Designing a minibinder against thioredoxin

Thioredoxin is a small redox protein that reduces disulfide bonds in other proteins. The binder is an 82-residue helical design.

Target sequence: MALQVTDANFEEEVLKCDLPSLVDFWAPWCGPCRAMGPVIDEMAQEYAGTVKIAKMNVDENPATPSKYGIRAIPTLILFKGGEVVEQITGAVSKSSIKEMLQSKAL

Starting binder: GDDDEEDEAEIDAMLELYGGSLRAQLKQAGVDVDDEEIEERIKKGMKRLRDLADENSDKSLKDIKELVAEEFDKLYEAILKR

The site is built largely from loops, which supply the target's W29, C30, V58, D59, I70 to I73, G90 and A91. Helices add G31, P32, P62 and P65, and a strand adds T89. The starting binder meets this surface with helices 1 and 3. Every structure here is computed, and every effect on binding is a model's estimate, with nothing measured. Each round makes substitutions in the binder and compares the result with the parent, the best design so far.

Round 1. What happens with E10Q, G20Y, A69V and F72N together?

Prediction: The variant ranks worse. In the parent, E10 rests on the target's P62, G20 grazes its R71 and A72, and A69 and F72 lie against its W29. Losing an aromatic ring beside that tryptophan could be costly, but the variant has no reliable pose, and the four effects cannot be separated.

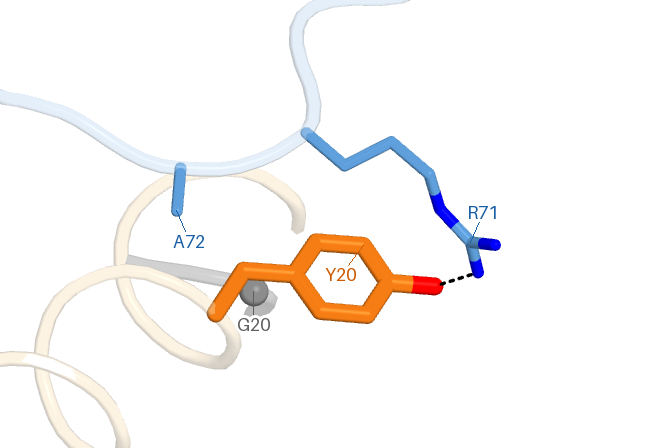
G20Y near the target's R71 and A72, with the old side chain gray, the new one orange and target residues blue. In every panel, a dashed line is a polar contact in that particular model; the discussion ignores those that don't recur across predictions.

Round 2. What does D73I, in helix 3, do?

Prediction: Predicted binding is stronger, and this becomes the parent. The aspartate hardly reaches the target's W29, whereas isoleucine packs against it. A hydrocarbon side chain is probably a better neighbor for the indole ring than a carboxylate, which prefers water.

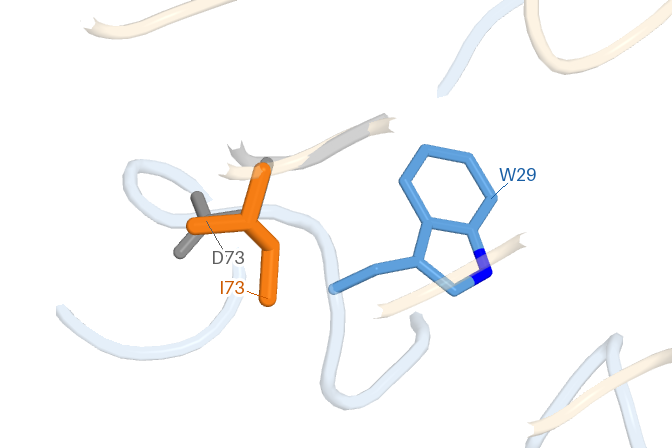
D73I beside the target's W29.

Round 3. Does E16D, in helix 1, make a difference?

Prediction: The ranking is about level, and the parent stays. Both acids only brush the target's R71, so shortening the side chain while keeping its charge seems to disturb little.

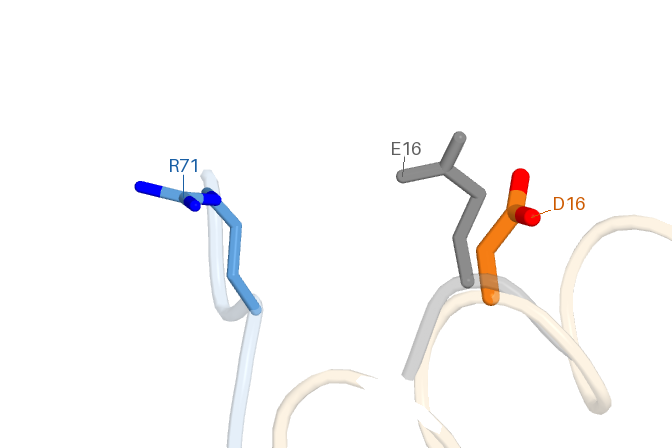
E16D near the target's R71.

Round 4. How do Y18F, G20Y, Q25D and F72V fare?

Prediction: They come out far behind in the prediction. The parent's Y18 hydrogen-bonds to the target's W29, and both Y18 and F72 pack against it. Q25 touches the target's P32 and bonds to the backbone of its I73. The substitutions remove a hydroxyl and a ring, shorten Q25 into an acid and add bulk at G20. No dependable pose emerges to show which matters.

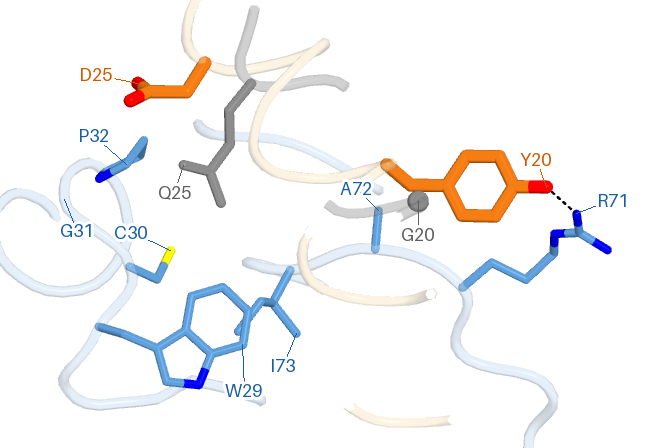
Q25D and G20Y with the target's W29, P32 and R71 to I73.

Round 5. What about A69F alone?

Prediction: This is a much poorer predicted binder, and the model cannot place it with confidence. Alanine already touches the target's W29 from helix 3. Two aromatic rings can stack well, but the likely reading is that this spot has no room for a second one.

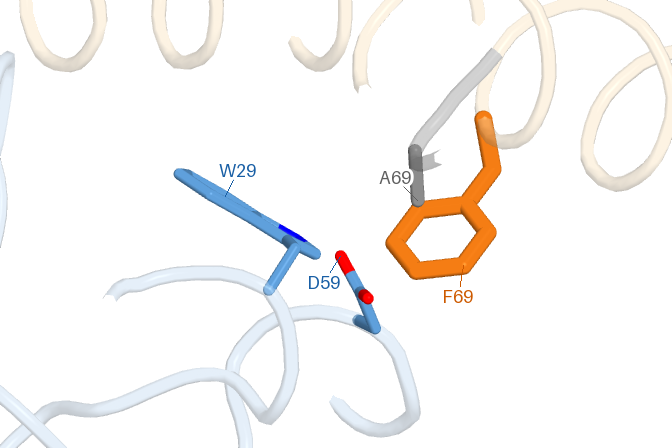
A69F with the target's W29 and D59.

Round 6. Where do E10Q, L17I, Q28K and K65Y leave the design?

Prediction: It ranks far worse. The parent's L17 nestles among the target's W29, V58, I70, R71 and A72, and E10 touches P62. Q28 and K65 hydrogen-bond to the target backbone at A91 and D59. All these contacts are put at risk together, and without a trustworthy pose no single substitution can be blamed.

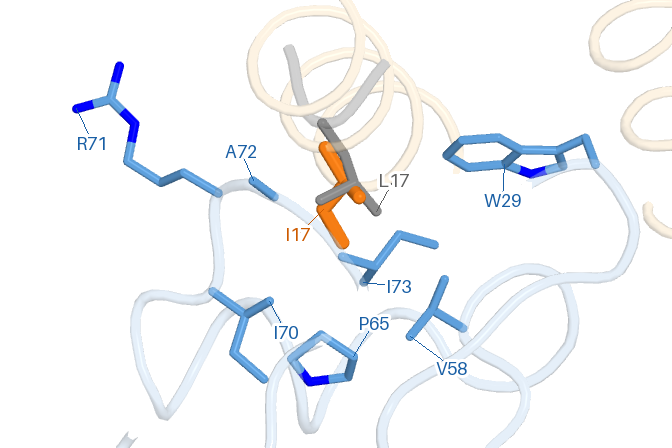
L17I among the target's W29, V58 and I70 to I73.

Round 7. What follows from L17W, Y18V, S21F and Q25W?

Prediction: The modelled interface deteriorates sharply, leaving no settled pose. The parent's small S21 touches the target's W29 and hydrogen-bonds to the backbone of its I73. Phenylalanine cannot make that bond, and valine lacks the ring and hydroxyl that Y18 offers W29. Three new aromatic side chains along helix 1 may also crowd the site.

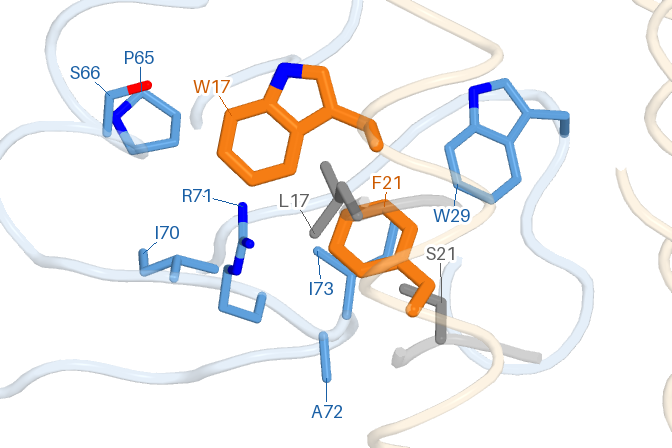
L17W and S21F with the target's W29 and I70 to I73.

Round 8. And L17S, Q25M, Q28E and A69M?

Prediction: Predicted binding is much weaker. Serine offers little to the nonpolar patch around the target's V58 that L17 covers, Q25M removes a hydrogen-bonding amide, Q28E adds charge by its A91, and A69M adds bulk by its W29. These remain possible causes only, since the variant's placement is uncertain.

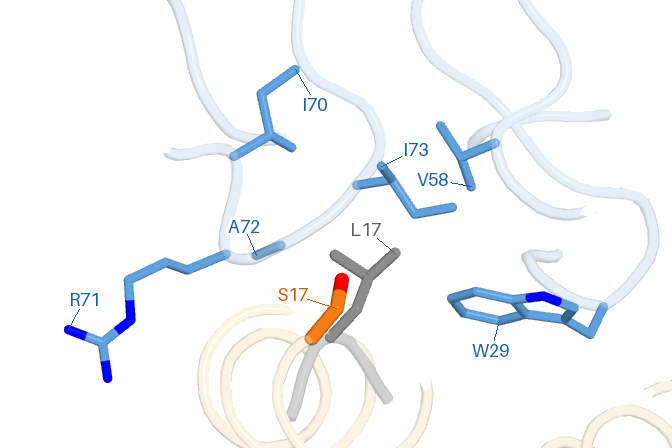
L17S, laid onto the parent's pose, with the target's W29, V58 and I70 to I73.

Round 9. What is the effect of L17R by itself?

Prediction: It falls far behind the parent in the prediction. No convincing pose is found, but leucine's surroundings suggest a reason. Arginine would bring a long, positively charged side chain among the target's nonpolar W29, V58 and I70, close to the like charge of its R71.

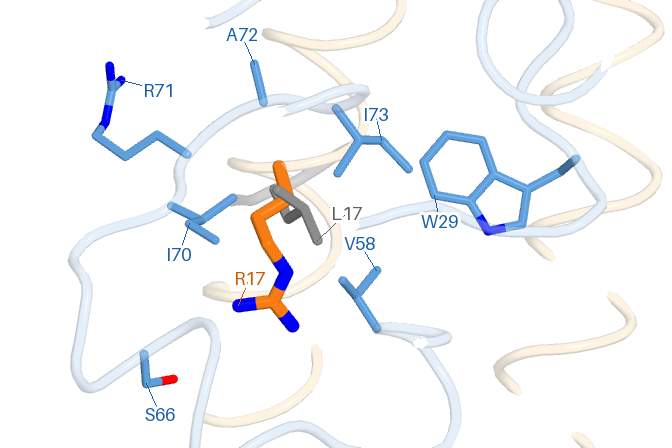
L17R among the target's W29, V58, I70 and R71.

Round 10. How does the binder respond to E10S, L17Y, S21A and A69Y?

Prediction: It ranks much worse and has no well-defined pose. Tyrosines replace two smaller side chains that touch the target's W29, S21A removes the hydroxyl that bonds to its I73 backbone, and E10S shortens the side chain at its P62. Crowding at binder position 69 would agree with round 5, though it is not isolated here.

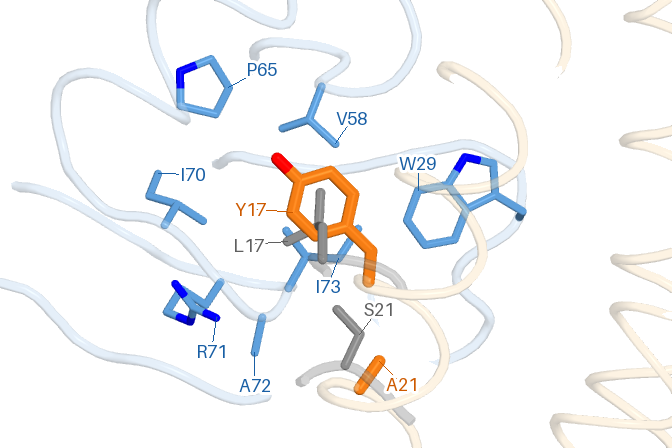
L17Y and S21A with the target's W29, V58 and I70 to I73.

Round 11. What comes of E16D, Y18A, A24G and A69F?

Prediction: The result is a far poorer predicted binder, with no reliable placement. A69F was enough for a large loss on its own, while E16D was neutral. That leaves unknown the cost of stripping Y18's ring from the target's W29, or of putting flexible glycine in helix 1 near its A72.

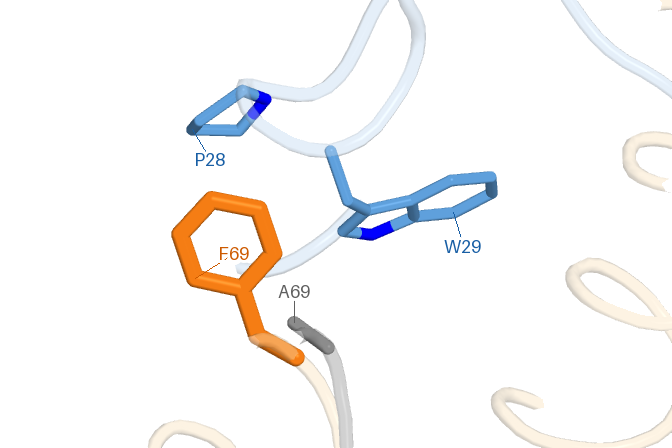
A69F with the target's P28 and W29.

Round 12. What does the single substitution S21D do?

Prediction: The modelled interface deteriorates greatly. Serine's hydroxyl can donate or accept a hydrogen bond at the backbone of the target's I73. Aspartate normally only accepts, and would have to shed water to sit beside W29. This is an inference from the parent, as the variant's pose is unresolved.

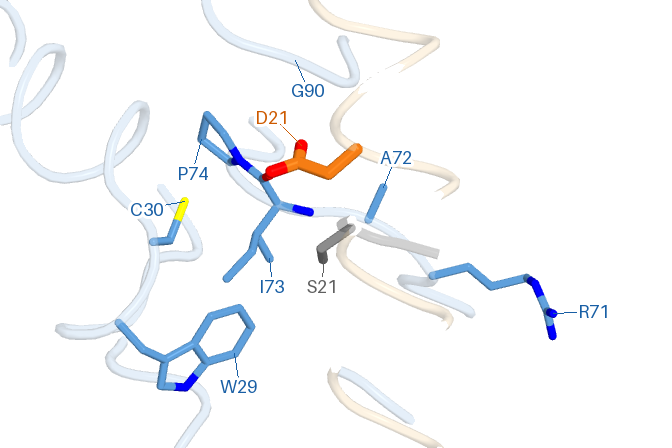
S21D with the target's W29, C30 and R71 to P74.

Round 13. Does K81A, near the end of the chain, matter?

Prediction: Predicted binding is essentially unchanged, and the substitution is not kept. Neither lysine nor alanine makes lasting contact with the target from this end of helix 3.

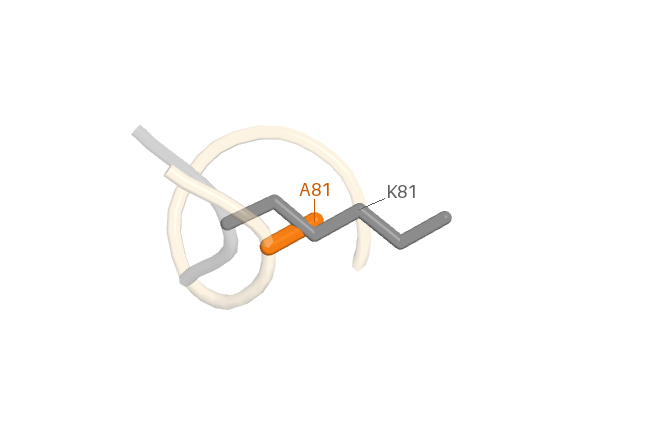
K81A, with no target residue close enough to be drawn.

Round 14. How do L17M and K65S compare with the parent?

Prediction: The pair ranks worse. Methionine keeps leucine's contacts with the target's V58, I70, R71 and A72 but loses W29. The lysine's hydrogen bond to the target's D59 backbone gives way to a serine bond to the same residue, and the binder's Y18 gains a bond to D59 too. Meanwhile Q28 loses its bond to the target's A91 backbone. The losses apparently outweigh the gain, though neither substitution is tested alone.

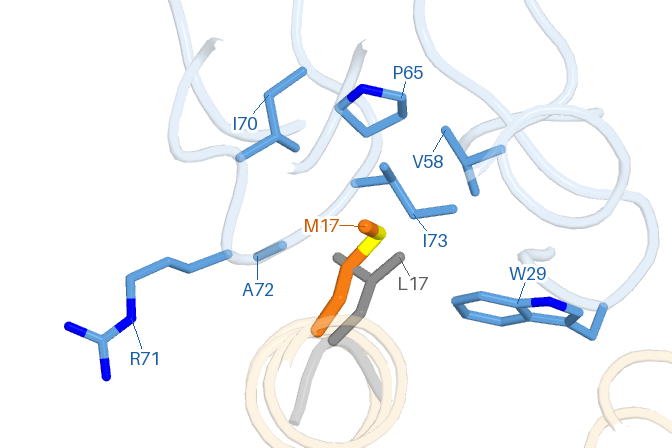
L17M among the target's W29, V58 and I70 to I73.

Round 15. What happens when L17I is paired with Y18H?

Prediction: The pair comes out far ahead in the prediction and is carried forward. Isoleucine keeps the target's W29, V58 and R71, and trades its I70 and A72 for its I73. Histidine still packs against W29 but lacks tyrosine's hydrogen bond. A branched side chain and a smaller ring may fit better around the tryptophan, although the contacts do not explain so large a gain. L17I also appeared in round 6 with different partners, so neither substitution can take the credit alone.

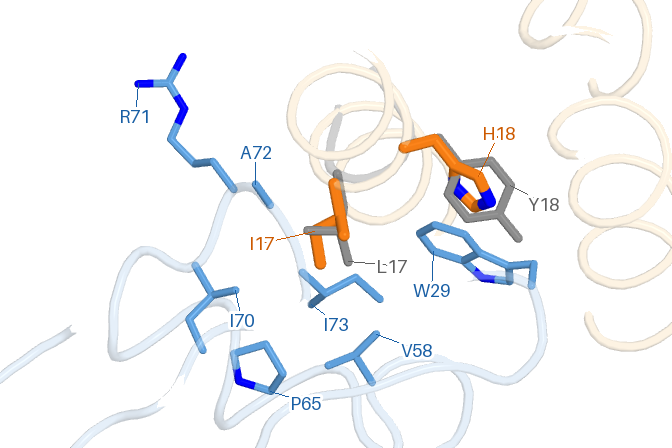
L17I and Y18H with the target's W29, V58 and I70 to I73.

Round 16. What does S21T change?

Prediction: The modelled interface improves, giving a new parent. Threonine retains serine's contact with the target's W29 and its hydrogen bond to the I73 backbone, and now packs against that isoleucine as well. The extra methyl group plausibly fills a small space while the hydroxyl goes on doing its job.

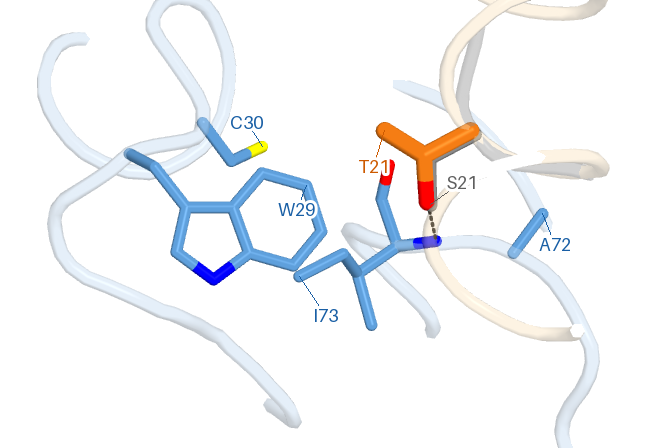
S21T with the target's W29, C30, A72 and I73.

Round 17. How do E5A, A24L, Q28E and F72Y fare together?

Prediction: They make a better predicted binder, and all are kept. Leucine reaches the target's G90, where alanine had no steady contact. Q28 now only skims the target's P32 and A91, whereas glutamate hydrogen-bonds to the A91 backbone. Tyrosine packs on the target's W29 as phenylalanine did, position 5 stays out of contact, and the binder's E16 comes to rest against the target's R71. The added contacts may explain the gain, but it belongs to the set.

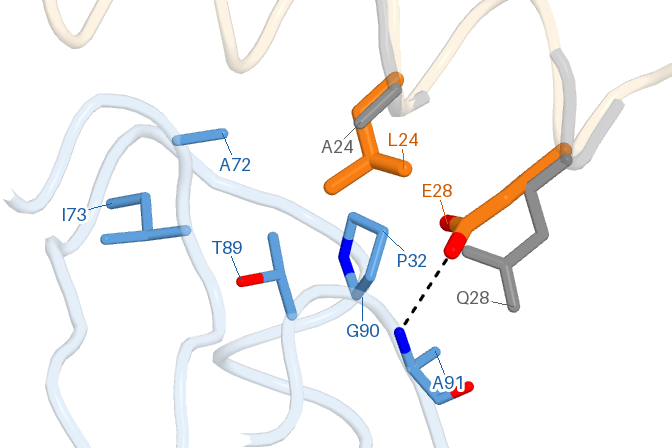
Q28E and A24L with the target's P32, A72, I73 and T89 to A91.

This design is the best overall. It ranks far better than the start and has a confidently modelled interface, carrying E5A, L17I, Y18H, S21T, A24L, Q28E, F72Y and D73I.

Final binder: GDDDAEDEAEIDAMLEIHGGTLRLQLKEAGVDVDDEEIEERIKKGMKRLRDLADENSDKSLKDIKELVAEEYIKLYEAILKR

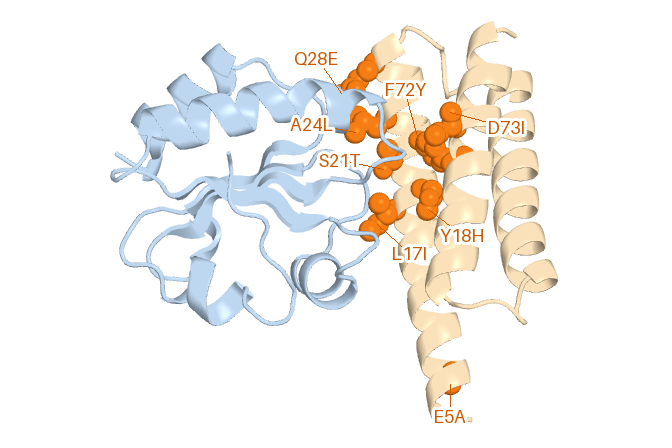
The final complex, with the target pale blue, the binder pale orange and side chains that differ from the start as orange spheres.

What does this target want from a binder? The predictions favor a close, largely nonpolar enclosure of the target's W29, made by the binder's I17, H18, T21, A69, Y72 and I73. They favor a medium, branched hydrophobic side chain at 17, here paired with histidine at 18, and a small hydroxyl-bearing one at 21, where threonine both packs and bonds to the target backbone. On helix 3 they favor a small residue at 69 and a hydrophobic one at 73, and every improved design keeps an aromatic ring at 72.

Around that core, the binder's E28 and K65 hydrogen-bond to the target backbone at A91 and D59, and E16 forms a salt bridge with the target's R71. The binder's E10, L24 and Q25 rest on the target's P62, G90 and P32. These contacts accompany the best prediction, though their separate worth is not established. The clearest things to avoid, each a large predicted loss on its own, are arginine at 17, aspartate at 21 and phenylalanine at 69: charge within the snug core, and bulk where a small side chain already reaches the tryptophan.